# Nanobody variants against the cytochrome c oxidase copper chaperone

The target is a metazoan cytochrome c oxidase copper chaperone: MGQSNEKQESSSEAQPQEGDKKLKPCCACPETKKIRDACIMENGEEACLAQINAHKDCMRKLGFKV

The starting nanobody, numbered sequentially like the target: QVQLVESGGGLVQAGGTLKLSCAASGSIFSAEAMAWYRQAPGKQRELVASIIGEDLTNYADSVKGRFTISKDNAENTLYLRMNSLKPEDTAVYYCKALDFEGWGLKSYWGQGTQVTVSS

Predicted complex (target, then binder):
């Protein structure tokens, strides 16, 4: 009998975490996130694929499914 | 979805002050980056100021020291305080937000609010 309920709200704490971080996705990998968002604001999303992928890679190392 | 509504524009004399507001409404707003852009007549739209997270702000050189971006997360509202306004600040000002859903980033834009600075 399995429970596959993932009630994801902004206050979820059941994040997959590798390493010692208990952060929500909004707050994990703050350096790559800041770089991604700054690039997108200045240049548009299509010019920032490398920065988007760098943030995704950081998130994946922490166990997030991005 | 996210809807952005700007207000607070108008006609002001050079040296004056305005405070723009951008209210975000609709579904839960999870964007962590917001910005103000402007488009003057005959020019391309340009970034004026951005705020990423709580405190990472960036400003165009032309507005540094005169404009202040801030965000009220409890009210889902972005602000731009504009001091020492100059005629070259005349433009339509747009609010932008980034919203992240999985791998599909979405940018949301407001309708714009006109700021006119007279000599």
């Amino acid at each position: 009998m399995g429970q596959s309920n993932e009630k994801q709200e902004s206050s979820s704490e059941a994040q997959p975490q590798e390493g010692d971080k208990k952060l929500k996705p909004c707050c994990a990998c703050p350096e790559t996130k800041k770089i991604r968002d700054a690039c997108i604001m200045e240049n548009g999303e299509e010019a920032c694929l490398a920065q988007i992928n760098a943030h995704k890679d950081c998130m994946r190392k922490l166990g997030f499914k991005v | 979805q996210v809807q952005l509504v700007e207000s607070g524009g108008g006609l002001v004399q050079a040296g004056g002050t305005l405070k723009l507001s951008c209210a975000a409404s609709g579904s839960i707003f999870s964007a962590e980056a917001m910005a103000w852009y402007r488009q003057a007549p005959g020019k391309q739209r340009e970034l004026v100021a951005s705020i990423i997270g709580e405190d990472l702000t960036n400003y165009a050189d032309s507005v540094k020291g005169r404009f202040t971006i801030s965000k009220d997360n409890a009210e889902n509202t972005l602000y731009l305080r504009m001091n020492s306004l100059k005629p070259e600040d005349t433009a339509v000002y747009y609010c932008k937000a980034l919203d992240f859903e999985g791998w599909g980033l979405k940018s949301y834009w407001g309708q714009g609010t006109q700021v006119t600075v007279s000599s």

Every structure and every effect on binding described here is a computational prediction, not a measurement.

## CDR3 and the target's nonpolar residues

The first variant, Leu98→Val in CDR3, is predicted to bind worse than the starting design, which serves as the initial reference. Leu98 lies against the target's Asp37, Ile40 and Met41, whereas with valine the model finds no reliable placement for the binder. Valine is shorter and branches closer to the backbone, so it probably cannot reach across this stretch of helix.

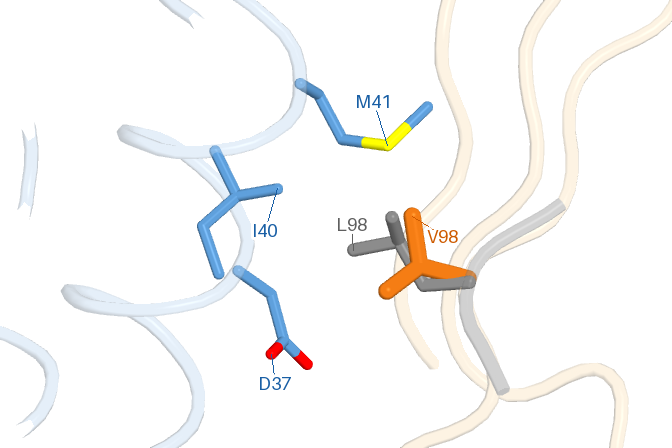
Leu98→Val beside target Asp37, Ile40 and Met41, with the old side chain in gray, the new one in orange and the target's residues in blue. The close-ups each come from a single predicted structure, whose polar contacts are dashed; some don't hold up in repeat predictions, and the text doesn't count them.

Leu105→Lys, also in CDR3, leaves predicted binding about the same. Lysine keeps leucine's contacts with target Ile40 and Glu45 and reaches the target's Ile52, while binder Trp103 picks up target Met59. Its hydrocarbon stem may stand in for leucine in this setting, but its charge forms no salt bridge with Glu45. Leucine is retained.

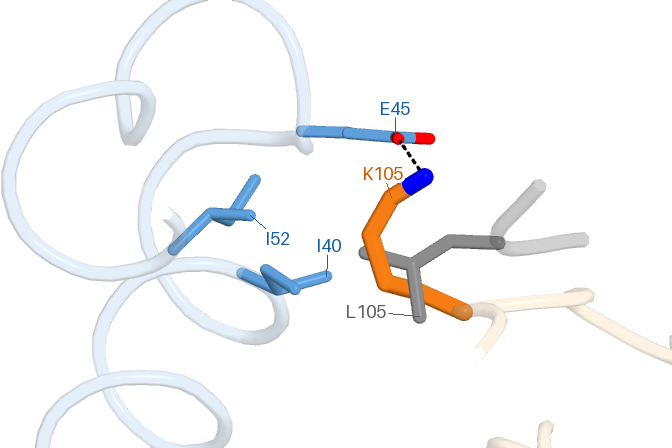
Leu105→Lys with target Ile40, Glu45 and Ile52.

With Trp103→Phe, the nanobody is more likely to bind, by the model. The CDR3 tryptophan has no stable partner in the reference, but phenylalanine settles against target Pro25, Met59, Phe64 and Val66. The smaller ring seems to fit these nonpolar residues more readily, although binder Phe100 loses touch with target Asp37. This variant becomes the reference.

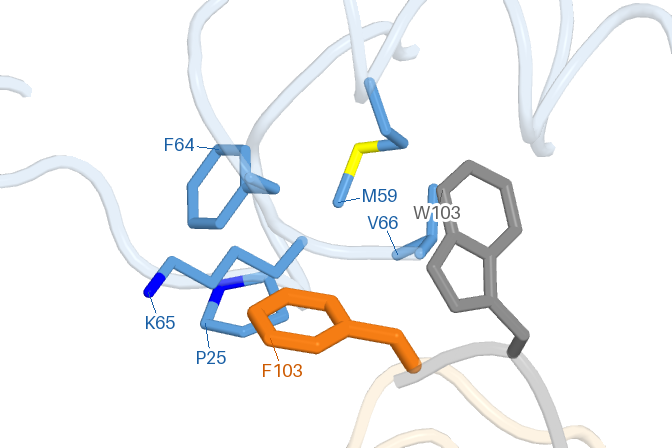
Trp103→Phe near target Pro25, Met59, Phe64 and Val66, with the old binder laid onto the new pose.

## CDR1 and CDR2 along the target helix

Ala35→Leu in CDR1 is predicted to weaken binding and is dropped. Alanine sits against target Met41; with leucine the binder adopts a different pose, in which the new side chain only grazes target Ile40 and Gly44. The likely explanation is that Met41 needs the room that alanine leaves.

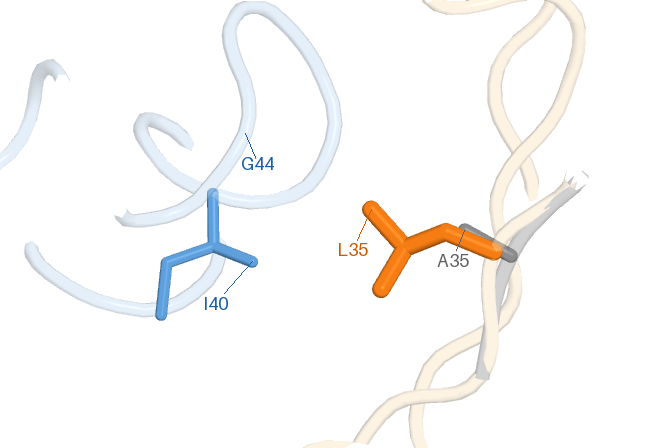
Ala35→Leu near target Ile40 and Gly44, with the old binder laid onto the new pose.

The variant carrying Gly53→Ser in CDR2 is predicted to bind more tightly and takes over as the reference. Glycine makes no lasting contact, serine just brushes target Lys34, and binder Phe103 gives up target Phe64. These contacts hardly explain the gain, though serine may help by making the loop less flexible.

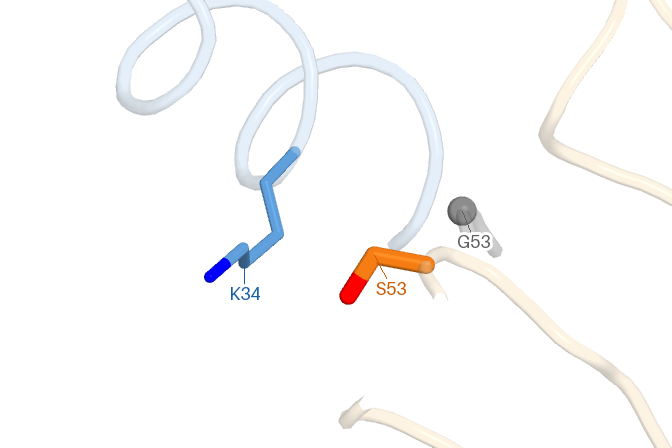
Gly53→Ser beside target Lys34.

Next door, the binder's Ile52→Asn makes binding far less likely, by the model, and is set aside. The isoleucine spans target Lys34, Asp37, Ala38 and Met41, and without it no dependable pose emerges. Although this surface includes charged residues, their carbon stems join Ala38 and Met41 in a nonpolar patch, which a polar amide presumably covers poorly.

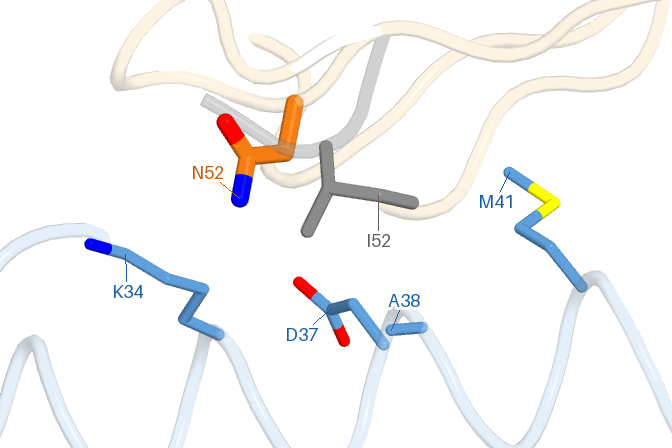
Binder Ile52→Asn with target Lys34, Asp37, Ala38 and Met41, the variant laid onto the earlier design's pose.

Asn58→Ile in CDR2 makes no appreciable difference to predicted binding. Asn58 hydrogen-bonds to target Glu42 in the starting design but has no consistent contact in the present reference, and isoleucine only skims target Ala38. A salt bridge appears between binder Asp55 and target Lys34 without bringing a net gain. Position 58 seems peripheral, and asparagine stays.

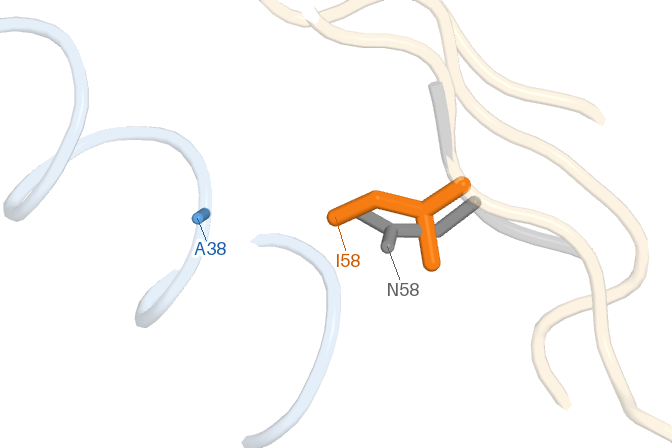
Asn58→Ile near target Ala38.

Much weaker binding is predicted for Ala33→Ile in CDR1. Isoleucine keeps alanine's contact with target Asp37 and adds Ile40, but the pose shifts. Binder Glu32 gains a salt bridge to target Arg36 while nearing the like-charged Asp37, and binder Ser50 hydrogen-bonds to the backbone of target Met41. Meanwhile, the binder's Ala35 and Tyr37 lose Met41, and its Ile52 loses Lys34. The added bulk apparently pushes the helix out of its seat, and alanine is kept.

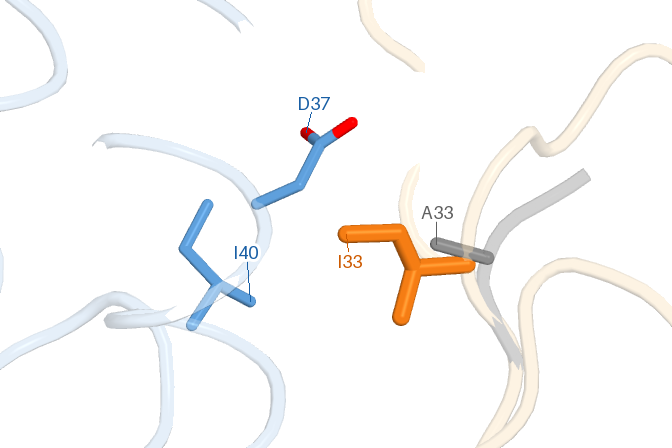
Ala33→Ile with target Asp37 and Ile40, the old binder laid onto the new pose.

## Position 100 and the surrounding loops

Combining Phe29→Ser in CDR1 with Phe100→Trp and Ser107→Gln in CDR3 gives a variant predicted to bind better, and all three mutations enter the reference. Position 29 has no regular target contact before or after. Phe100 has by now no steady partner either, whereas tryptophan rests on the target's Arg36, Ile40 and Ile52 and hydrogen-bonds to Asp37. Gln107 trades serine's hydrogen bond to target Glu45 for light contact with Ile40 and Glu45.

Elsewhere, binder Leu47 gains target Met41, Leu105 loses the target's Ile52, and Glu32 comes close to target Asp37. Tryptophan, with a broad ring and a hydrogen-bond donor, is a plausible source of the improvement, but no variant isolates it.

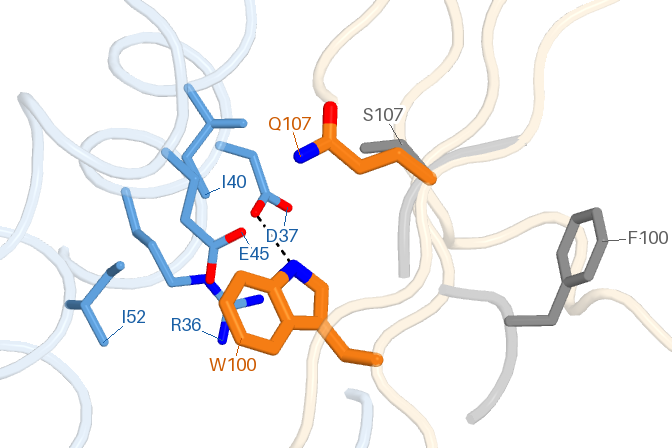
Phe100→Trp and Ser107→Gln with target Arg36, Asp37, Ile40, Glu45 and Ile52, the old binder laid onto the new pose.

Together, Ala33→Val, Ser53→Tyr and Trp100→Lys are predicted to bind far worse, and none is kept. The reference uses these positions to touch target Asp37, Lys34 and the patch around Arg36, respectively; the variant cannot be placed with confidence. Valine may crowd position 33 as isoleucine seems to, tyrosine is much bulkier than serine, and lysine replaces a ring with a positive charge near Arg36. Their effects cannot be separated.

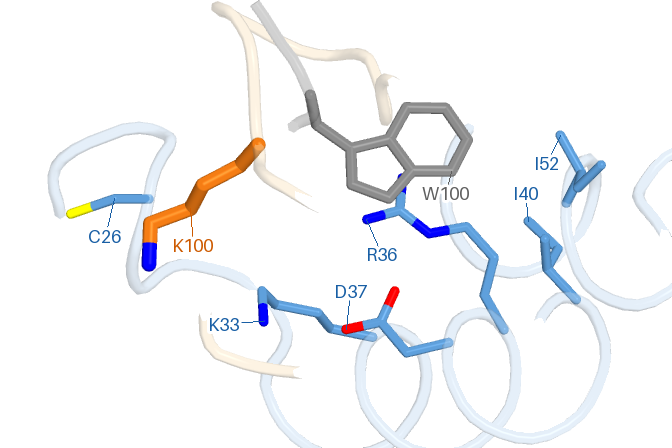
Trp100→Lys with target Lys33, Arg36, Asp37, Ile40 and Ile52.

The model rates a variant with Leu56→Phe in CDR2, Trp100→Phe and Phe103→Leu as less likely to bind, so the reference stands. Position 56 moves from target Lys34 to Ala38. Phe100 lies against target Pro25 and Met59, giving up tryptophan's patch and hydrogen bond, and Leu103 exchanges packing on target Val66 for a glancing contact with Lys65. Binder Leu47 also loses Met41, and Ser53 loses Lys34. Any of the three mutations could contribute.

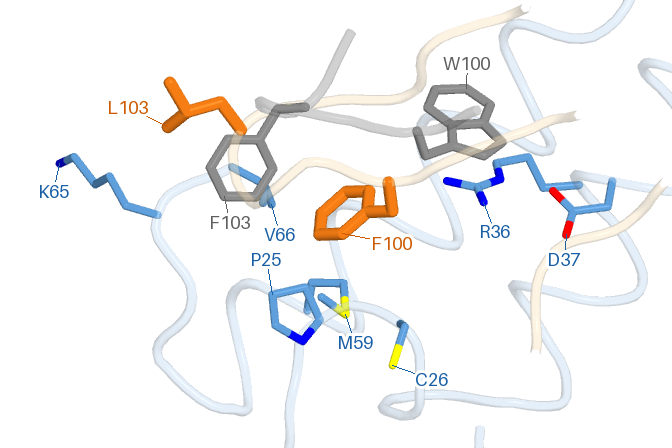
Trp100→Phe and Phe103→Leu with target Pro25, Arg36, Asp37, Met59, Lys65 and Val66.

## The Lys34 and Glu45 sides of the interface

The binder's Ile52→Leu is predicted to bind more weakly and is not adopted. Leucine still covers target Asp37 and Ala38 but no longer meets Lys34, and neither does binder Ser53. Alongside the asparagine result, this suggests that the position needs isoleucine's shape as well as its nonpolar character.

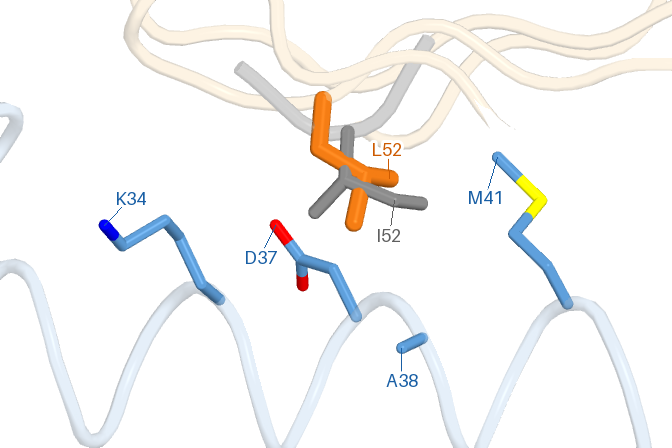
Binder Ile52→Leu with target Lys34, Asp37, Ala38 and Met41.

For the CDR3 mutations Lys96→His, Leu105→Tyr and Gln107→Arg, the prediction is much worse binding, and the set is discarded. Histidine keeps lysine's contact with target Met41. Tyrosine retains Ile40 and Glu45, adds Arg36 and hydrogen-bonds to Glu45, and arginine turns a faint contact with Glu45 into a salt bridge. However, the pose shifts: binder Ile52 gains Met41 and Glu32 leaves Asp37, while framework Leu47 loses both Met41 and Glu42. The new polar bonds may come at the expense of framework packing, though no single mutation can be blamed.

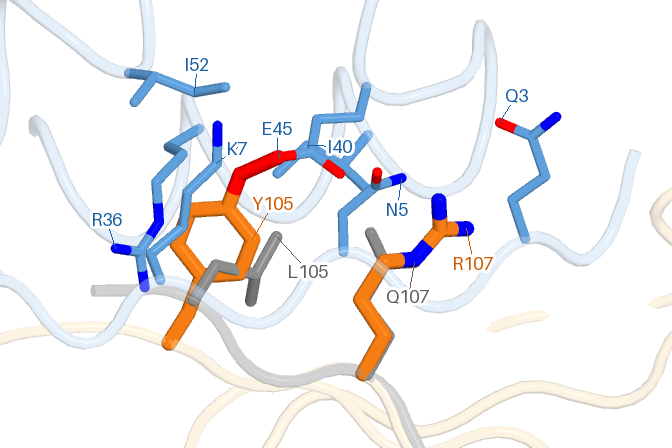
Leu105→Tyr and Gln107→Arg near target Arg36, Ile40 and Glu45, with the old binder laid onto the new pose.

Leu56→Asp lowers the modelled likelihood of binding, so leucine remains. An acid might be expected to pair with target Lys34, yet aspartate makes only marginal contact, and binder Ser53 loses that lysine too. Leucine's packing against the long side chain appears more useful here than an opposite charge.

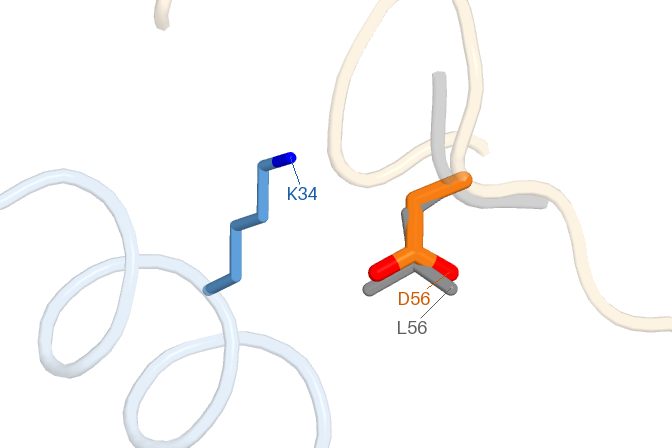
Leu56→Asp beside target Lys34.

A variant with Ala35→Ser, Leu56→Val and Leu105→Ile is far less likely to bind, by the model, and is not carried forward. The original residues contact target Met41, Lys34, and Ile40 with Glu45, respectively, and the variant yields no trustworthy pose. Each change looks conservative, but added polarity and altered branching may together loosen the fit along the helix.

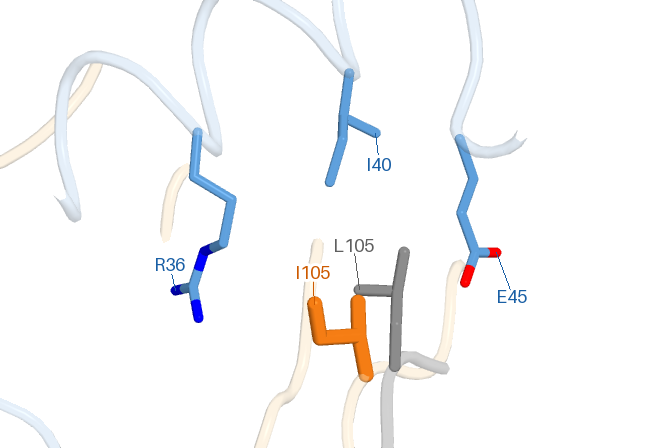
Leu105→Ile with target Arg36, Ile40 and Glu45, the variant laid onto the earlier design's pose.

Leu105→Lys, repeated on the current reference, is now predicted to bind worse and is again left out. Lysine this time holds no steady contact where leucine meets target Ile40 and Glu45. Binder Leu47 loses Met41, while binder Ile52 gains it and Glu32 moves away from Asp37. Tolerance for lysine seems to depend on the surrounding loop, which has since changed at positions 100, 103 and 107.

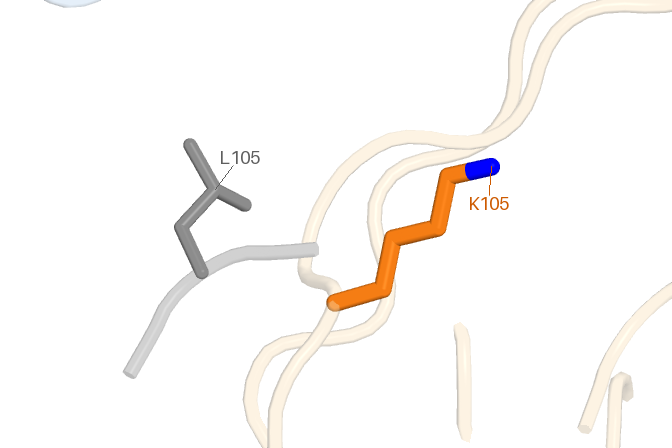
Leu105→Lys, with the old binder laid onto the new pose and no target residue close enough to be drawn.

## The resulting interface

The best design carries Phe29→Ser, Gly53→Ser, Phe100→Trp, Trp103→Phe and Ser107→Gln. It is predicted to bind far better than the starting nanobody, although the model is only moderately confident in its interface.

Its sequence is: QVQLVESGGGLVQAGGTLKLSCAASGSISSAEAMAWYRQAPGKQRELVASIISEDLTNYADSVKGRFTISKDNAENTLYLRMNSLKPEDTAVYYCKALDWEGFGLKQYWGQGTQVTVSS

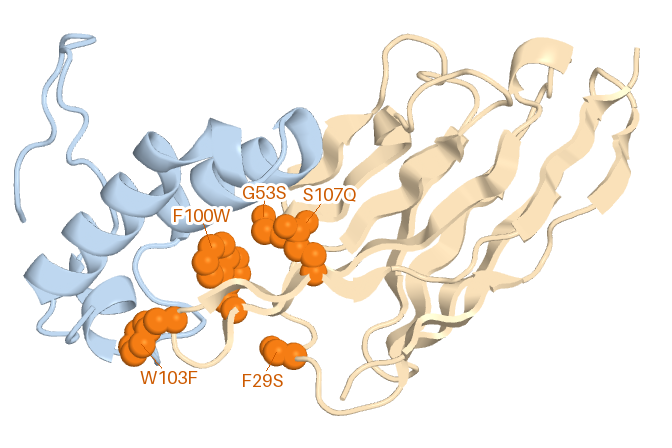
The whole final complex, with the target in pale blue, the binder in pale orange and the side chains that differ from the start as orange spheres.

The predictions favor close, largely nonpolar coverage of the target's helical surface from Lys34 to Glu45. Target Met41 is central, surrounded by binder Ala35, Tyr37, Leu47, Lys96 and Leu98, with Tyr37 also hydrogen-bonding to its backbone. Alanine is preferred at binder positions 33 and 35, isoleucine at 52, and leucine at 56, 98 and 105. Around target Lys34, Ser53 completes the packing and Asp55 supplies a salt bridge. In CDR3, the model favors phenylalanine at 103 against target Val66 and, on evidence from combined mutations only, tryptophan at 100 across Arg36, Asp37 and Ile40.

The same predictions argue against enlarging positions 33 and 35, shortening Leu98, or changing the shape or polarity of binder Ile52. They also discourage trading nonpolar packing for charges beside target Lys34 or Glu45, since even a new salt bridge can accompany weaker predicted binding when the pose around Met41 is disturbed.